# Side-chain replacements in a minibinder against a flavodoxin-like domain

Target, a flavodoxin-like domain-containing protein from Verrucomicrobiales: MRINDSILILYASQTGTAEDLAKDTEEQLVELGYIVRCLDCYDTNPTFLREHKTCILIASTWADGDPPDDAETFYNDLENNKNLDLSHLRFAVFGLGDSAYEQFNECGKNFDRMLKERGGSRILPRVDCDVDMDAPFDQWVKNLTKRLAIDIVGHC

Starting binder, 82 residues: RGWAGLTPEEREARMARDRRNYQALAPKYREYKAALAGYEENGDLEALIEANEAYLRAYEEVGDDRNYDIALHKLDPLLRRR

Predicted starting complex, target first:
């Protein structure tokens, strides 16, 4: 199996906010010299995770705790492929939700659990972000860049 | 761009829009999911088509062009099965 050294950013976005944050993250990592591939979950599938060492997943939660409409297939395929081996994968999940509704951040929580259950290793704790996201997101990106510098020193 | 580039007023308007859209879309999404489960269990294609069309109309009404297109991609194969 070939493992790509680029950082994979995946987003699952219902209203565009998770997409915007993913692209902001991509820009910041590229500015720091990382090679980054940023994809909508709609445009890929879970077996693609085997091709990368590092995955950053930014996901919002839709009605009843379900994934965004365009991430439904990716989410279900990951859930159903219980034998997918992700033991090579390092990952971080940033979840978006609204605590005014039930199943707060359920999609992000489930993604985080599924990646861990398949052998992945967290490089940051999952974030369960509410609607007031500026400070949590800024801090999360700072934490992410510090962690990546420790984990992939020598790639640049 | 994105969220970080918005004024406080723009952020508030975007949040209000997202909550309004959620209120309009979530009931139709729930009906669609129920119809999908019914179709998988007993083959009621017409109920699934009807629920999918209602969800599609809700996306059109709120002006969400991208998710309208995704919903349309889900609807088209169902119409061909009819």
């Amino acid at each position: 199996m070939r493992i790509n050294d680029s950082i994979l950013i995946l987003y699952a976005s219902q209203t565009g906010t998770a997409e915007d944050l993913a692209k902001d993250t991509e820009e910041q990592l590229v500015e720091l010299g990382y090679i980054v591939r940023c994809l909508d979950c709609y445009d890929t599938n879970p077996t693609f995770l085997r091709e990368h060492k590092t995955c950053i997943l930014i996901a919002s939660t839709w009605a009843d705790g379900d994934p965004p409409d365009d991430a439904e297939t990716f989410y279900n395929d990951l859930e159903n492929n219980k034998n997918l081996d992700l033991s090579h994968l390092r990952f971080a999940v940033f979840g978006l939700g609204d605590s005014a509704y039930e199943q707060f951040n359920e999609c992000g929580k489930n993604f985080d659990r599924m990646l861990k259950e398949r052998g992945g290793s967290r490089i940051l704790p999952r974030v369960d972000c509410d609607v007031d996201m500026d400070a949590p997101f800024d801090q999360w990106v700072k934490n992410l860049t510090k962690r990546l510098a420790i984990d992939i020193v020598g790639h640049c | 761009r994105g969220w970080a580039g918005l004024t406080p007023e723009e952020r508030e308007a975007r949040m209000a829009r997202d909550r309004r859209n959620y209120q309009a879309l979530a009931p139709k999404y729930r009906e669609y999911k129920a119809a999908l489960a019914g179709y998988e269990e007993n083959g009621d294609l017409e109920a699934l088509i009807e629920a999918n069309e209602a969800y599609l109309r809700a996306y059109e009404e709120v002006g969400d062009d991208r998710n309208y297109d995704i919903a349309l991609h889900k609807l088209d194969p169902l119409l061909r099965r009819r």

The site is largely acidic and built mostly from loops. Target residues Q14–T17 form a polar patch, W62, A63 and Y101 offer a packing surface, and D64, D66, D69, D70 and E72 supply negative charge. The binder meets them with three helices and an N-terminal loop.

All structures and binding effects described here are computational predictions, and none is measured. Each step is compared with the baseline, the best design up to that point.

## Step 1: A4→S

A4→S is probably indistinguishable from the baseline in binding. In the binder's N-terminal loop, alanine only grazes target D24, whereas serine hydrogen-bonds to it through both backbone and side chain. An exposed bond may gain little over one to water. A4 stays.

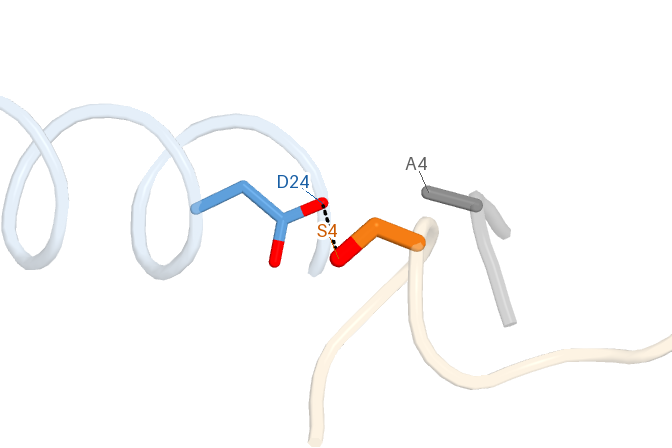
A4→S beside target D24, with the old side chain gray, the new one orange and target residues blue. These views use one predicted model apiece and draw its polar contacts as dashes; only those that persist from model to model count as bonds in the text.

## Step 2: R19→K, R66→K and N67→I

This variant's predicted grip on the target is far looser. On helix 1, K19 loses arginine's salt bridge to target D98. On helix 3, K66 loses those to target D40 and D70, and I67 trades a hydrogen bond to the backbone of target Q14 for packing on target T15. Lysine keeps the charge but lacks arginine's broad bonding group, and isoleucine's side chain cannot hydrogen-bond. The three effects are not separable, and the baseline stands.

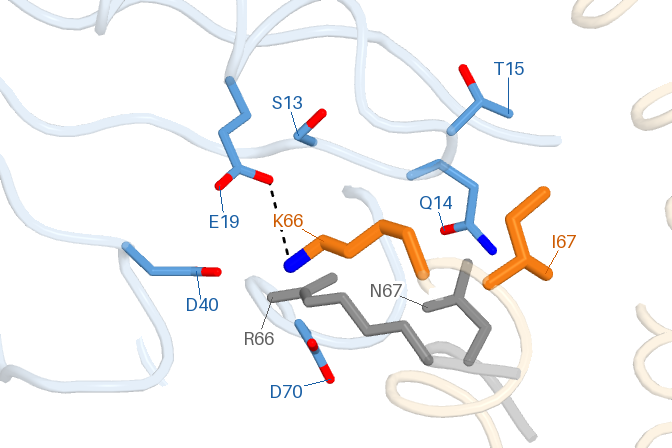
R66→K and N67→I near target Q14, T15, D40 and D70.

## Step 3: M15→L and R30→I

M15→L with R30→I gives a better predicted binder. On helix 1, L15 packs against target V131 as methionine did. I30 gives up arginine's packing and salt bridge with target D64, which pairs with binder K33 instead. The less flexible leucine may suit this hydrophobic contact, but neither replacement is tested alone. Both enter the baseline.

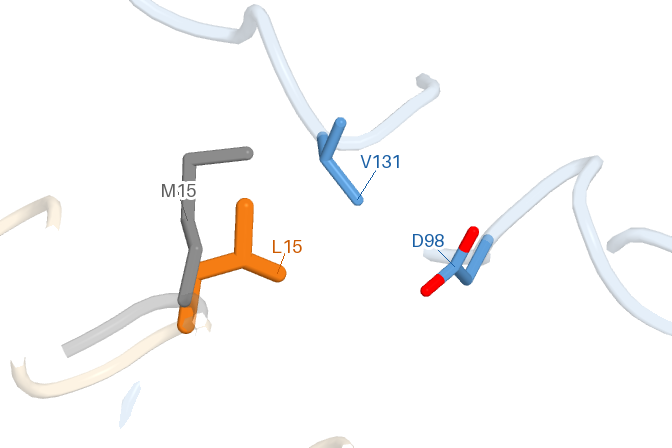
M15→L near target D98 and V131.

## Step 4: R11→K

With R11→K, affinity probably rises above the baseline. Either residue at this helix 1 position forms a salt bridge with target D134, so the contacts do not explain the gain. K11 is carried forward.

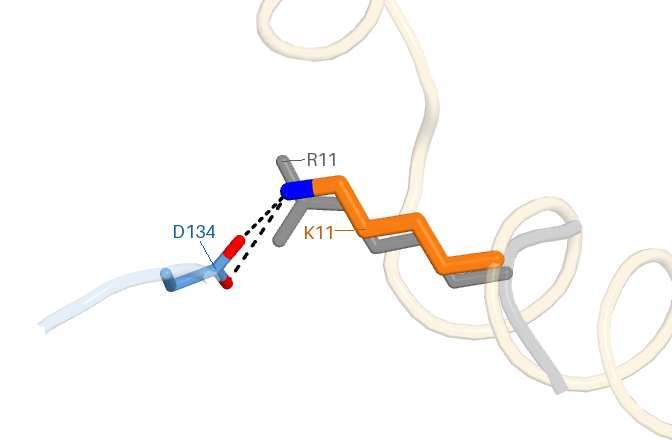
R11→K beside target D134.

## Step 5: G2→S and A4→S

For G2→S with A4→S, the predicted effect on binding is neutral. Both loop serines hydrogen-bond to target D24, which G2 scarcely reaches and A4 already binds through its backbone. Extra hydroxyls here again seem to add little, and neither is kept.

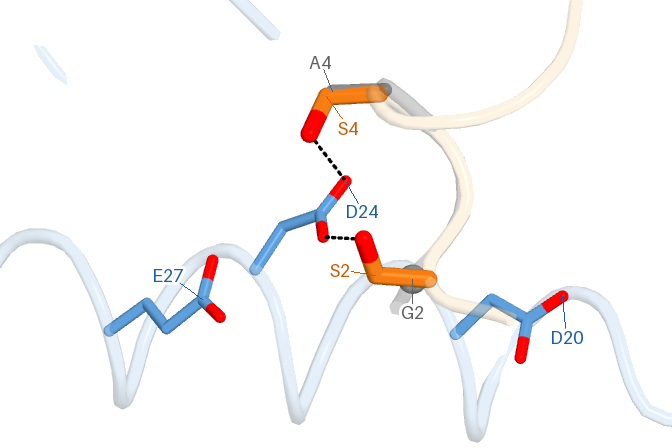
G2→S and A4→S near target D20, D24 and E27.

## Step 6: R19→E and Y29→F

The R19→E, Y29→F variant probably binds far more loosely than the baseline. E19 hydrogen-bonds to target Y101 but places a negative charge near target D98, arginine's former partner. F29, also on helix 1, still packs on target W62, A63 and D66 but loses the hydrogen bond to D66. Repulsion and the missing hydroxyl could both contribute. The pair is dropped.

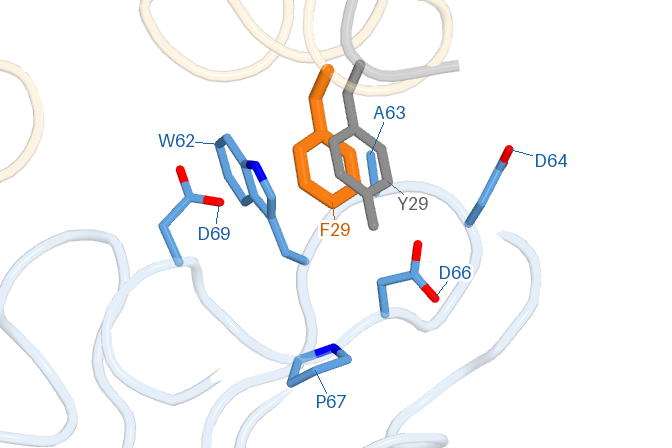
Y29→F near target W62, A63 and D66.

## Step 7: R19→Y, Y22→F and N67→S

The modelled hold on the target is much weaker with these three replacements. Y19 loses the salt bridge to target D98 and finds no steady partner. F22, on helix 1, keeps tyrosine's packing on target W62, A63 and Y101, and S67 keeps the bond to the backbone of target Q14. With so much preserved, the source of the large loss is unclear. The baseline is unchanged.

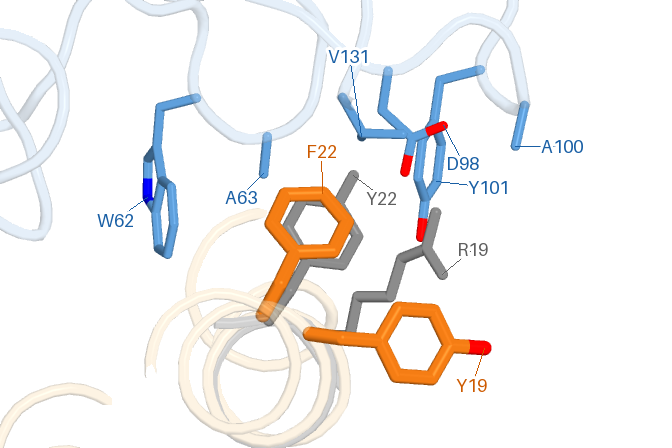
R19→Y and Y22→F near target W62, A63, D98 and Y101.

## Step 8: Y29→H, I30→R and K74→R

Together these yield a better binder in the prediction. H29 preserves tyrosine's packing and its hydrogen bond to target D66. Returning to R30 restores the packing and salt bridge with target D64, while binder K33 loses its acidic partners. On helix 3, R74 bridges target D69 and E72, where lysine reached only E72. Binder Y32 also gains packing and a hydrogen bond with target E72. Arginine's broad charged group plausibly suits this acidic cluster, although no single replacement can be credited. All three are adopted.

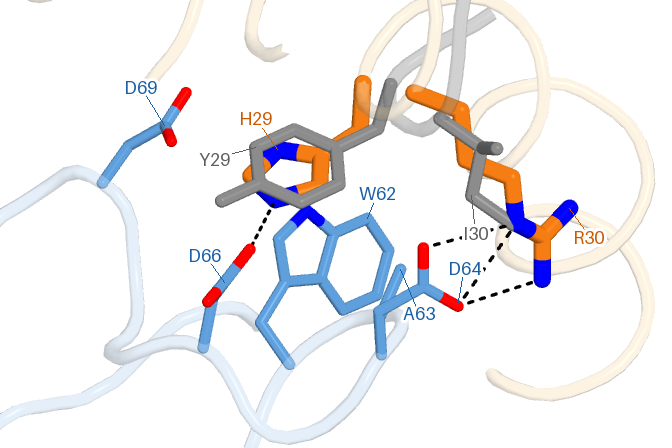
Y29→H and I30→R near target W62, A63, D64 and D66.

## Step 9: Y22→F and Y32→F

Affinity probably sinks far below the baseline with Y22→F and Y32→F. F22 again packs as tyrosine does, but F32, on helix 1, loses both the hydrogen bond and the packing with target E72. Binder R74 also releases target D69. The hydroxyl of Y32 may matter, yet Y22→F now features in two large predicted losses and could share responsibility. Both tyrosines stay.

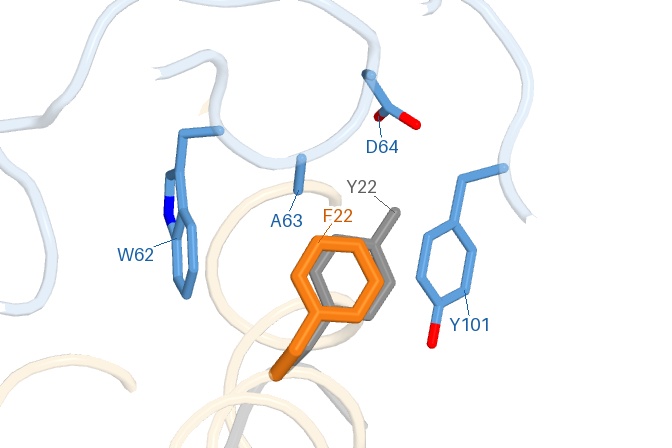
Y22→F near target W62, A63 and Y101.

## Step 10: D18→E and R19→M

The binding prediction for D18→E with R19→M is unfavorable. On helix 1, the longer E18 keeps aspartate's packing and hydrogen bond with target T15 and adds a bond to target T17. M19 cannot bridge to target D98, and binder R17 loses its bond to the backbone of target T15. The longer acid may disturb the local fit, but its effect is not isolated. Neither is retained.

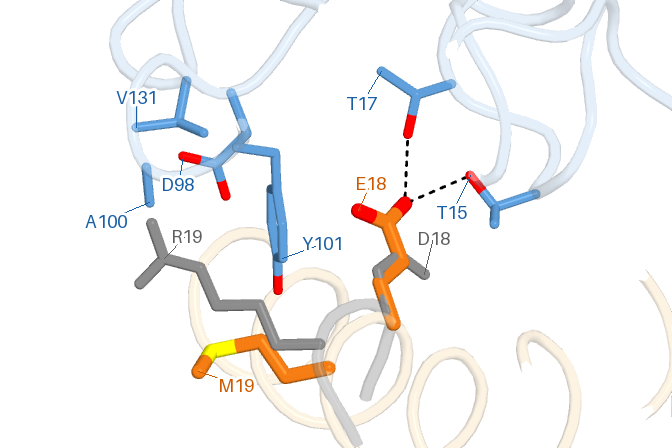
D18→E and R19→M near target T15, T17 and D98.

## Step 11: R19→Y

R19→Y alone probably binds about as well as the baseline. Tyrosine merely brushes target Y101, the salt bridge to target D98 is gone, and binder L15 leaves target V131. That bridge therefore appears dispensable, which suggests that the earlier losses owe more to the accompanying replacements or, for E19, to repulsion. With no gain, R19 stays.

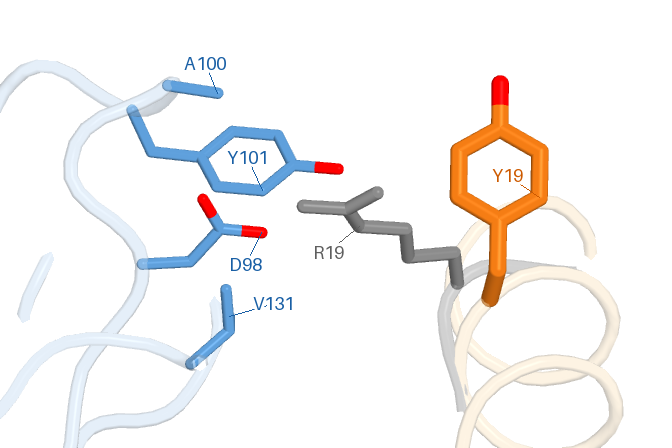
R19→Y near target D98, Y101 and V131.

## Step 12: H29→L, I70→F and R74→Q

This variant is expected to grip the target far less tightly. L29 packs on target W62 and A63 but loses all contact with target D66. Neutral Q74 loses the salt bridges to target D69 and E72, and binder Y32 also lets go of E72. F70, on helix 3, packs on target Y42, D69 and D70 just as isoleucine does. The loss of partners for the acidic cluster is a plausible cause. None is kept.

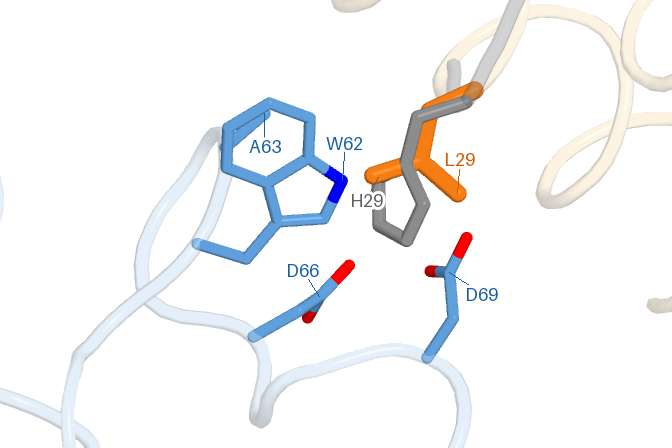
H29→L near target W62, A63, D66 and D69.

## Step 13: Y55→F

Y55→F makes a far worse predicted binder. Removing one hydroxyl on helix 2 abolishes the hydrogen bond to target W62, and the ring packs on target D69 instead. Binder Y32 loses target E72, and binder I70 loses target D69. As the only replacement, it points to this hydroxyl as an anchor that may also position neighboring contacts. Y55 is retained.

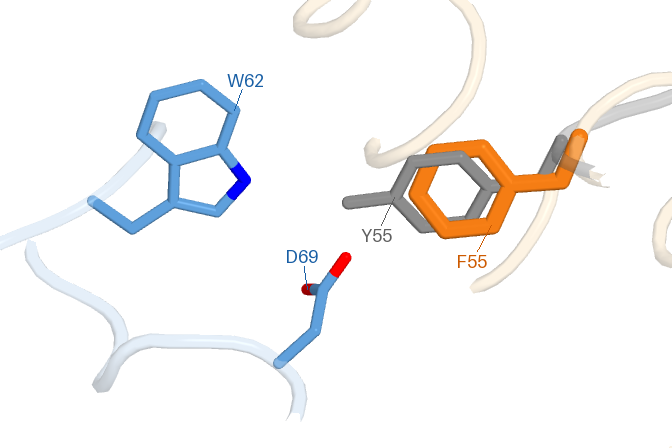
Y55→F beside target W62 and D69.

## Step 14: D18→S

With D18→S, affinity probably falls below the baseline. Aspartate packs on target T15 and hydrogen-bonds to it, while the shorter serine hardly reaches it. Binder R17 loses its bond to the backbone of target T15, as it did in the E18 variant. Aspartate seems the best-sized of the three for this patch, and it stays.

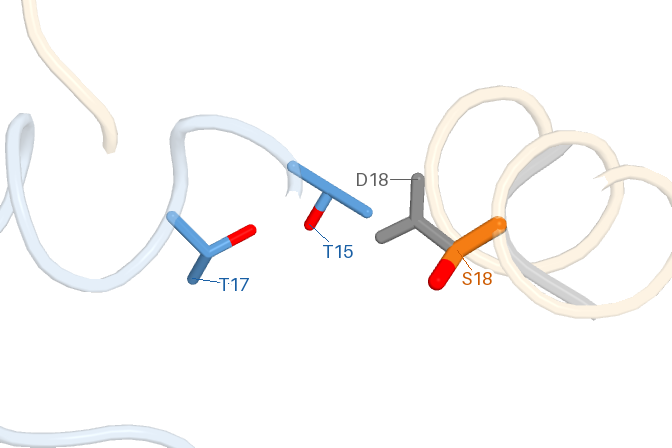
D18→S near target T15 and T17.

## Step 15: Y22→V

The computed verdict on Y22→V is unfavorable. Valine still packs on target W62 and Y101 but no longer on target A63, so it probably fills this surface less well than a ring. It also lacks a hydroxyl, yet costs less than either combination containing F22, which cautions against blaming those losses on that hydroxyl alone. Y22 remains.

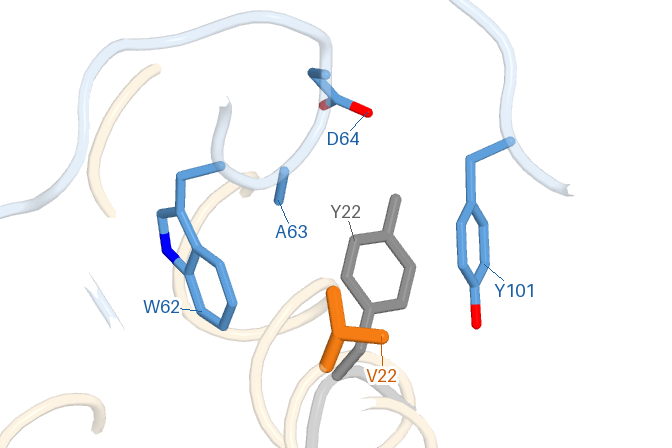
Y22→V near target W62, A63 and Y101.

## Step 16: L25→K and Y59→F

The L25→K, Y59→F pair is probably looser than the baseline. K25, on helix 1, still packs on target W62, though it brings a charge to a nonpolar contact. F59, on helix 2, loses tyrosine's hydrogen bonds to target Q14 and D69. Those bonds are the more evident loss, but lysine may contribute. Both replacements are discarded.

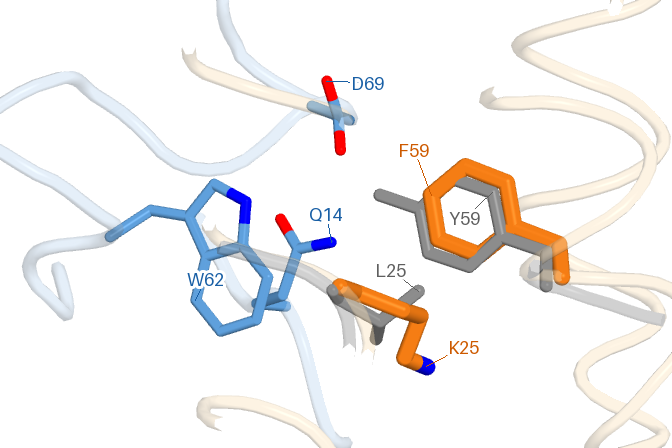
L25→K and Y59→F near target Q14, W62 and D69.

## Step 17: R17→N and L25→A

The predicted grip slackens greatly with R17→N and L25→A. On helix 1, N17 loses arginine's hydrogen bond to the backbone of target T15. A25 makes only glancing contact with target W62, and binder H29 also stops packing on that ring. Shortening both side chains probably loosens the helix at two points, in unknown proportion. The baseline holds.

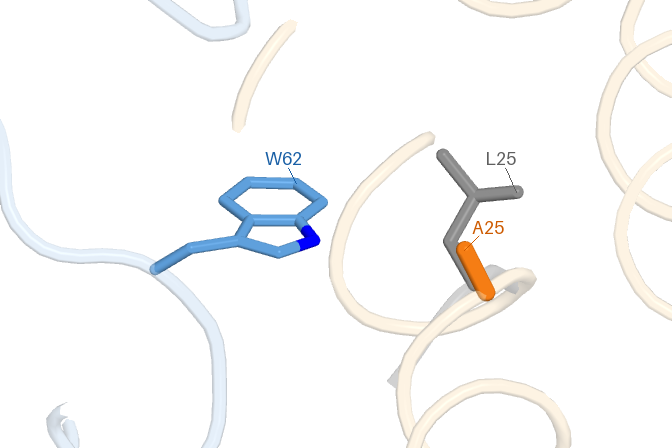
L25→A beside target W62.

## Step 18: Y55→L and I70→Y

Y55→L with I70→Y produces a much poorer binder by prediction. L55 has no steady target contact and cannot replace the hydrogen bond to target W62. Y70 keeps isoleucine's packing partners, target Y42, D69 and D70, while binder R74 loses its bridge to D69. The result agrees with Y55→F, though the bulk of Y70 may add to it. Neither is adopted.

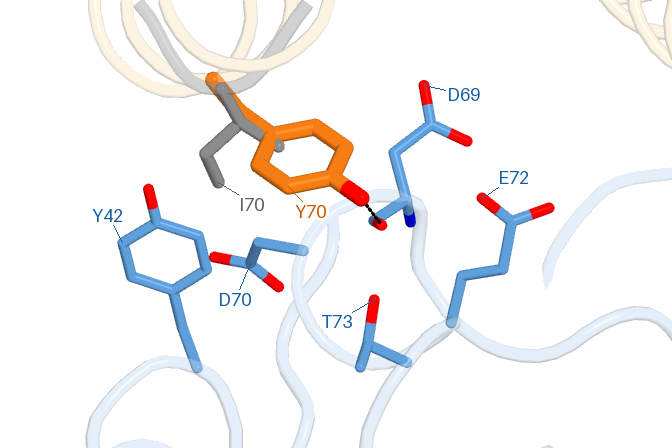
I70→Y near target Y42, D69 and D70.

## Final design

The best design is that of step 8. It differs from the start by R11→K, M15→L, Y29→H and K74→R, with position 30 back at arginine. Its interface is modelled with confidence, and it is predicted to bind far better than the starting binder.

Final sequence: RGWAGLTPEEKEARLARDRRNYQALAPKHREYKAALAGYEENGDLEALIEANEAYLRAYEEVGDDRNYDIALHRLDPLLRRR

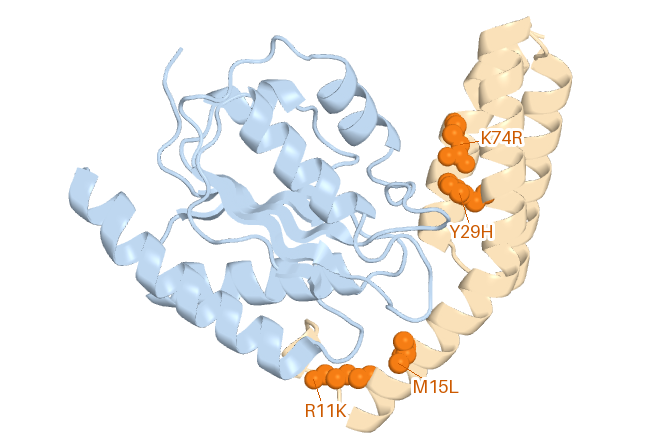
The final complex, with the target pale blue, the binder pale orange and side chains that differ from the start as orange spheres.

## What the predictions favor at this site

The predictions favor a binder that surrounds target W62 with both packing and hydrogen bonding. Single replacements give the clearest support to binder Y55, whose hydroxyl bonds to W62, and Y22, whose ring spans target W62, A63 and Y101. They also favor binder D18 against target T15 and K11 opposite target D134.

Evidence from combined replacements is less specific. It favors leucine at binder positions 15 and 25, against target V131 and W62, and a ring that can hydrogen-bond to target D66 at position 29. The acidic surface appears to suit binder R30, R66 and R74, although R30 can be lost without an overall penalty. Binder Y32 and Y59 add hydroxyls for target E72 and D69, while R17 and N67 bond to the target backbone at T15 and Q14. Binder I70 packs on target Y42, D69 and D70, and no variant with a ring there is favored.

The changes to avoid are removing interface tyrosine hydroxyls, above all at binder position 55, shortening the side chains that reach target W62 or T15, and probably placing an acid next to target D98. More contacts do not guarantee better predicted binding: added hydrogen bonds to target D24 bring no gain, and the salt bridge to target D98 can be lost at little cost.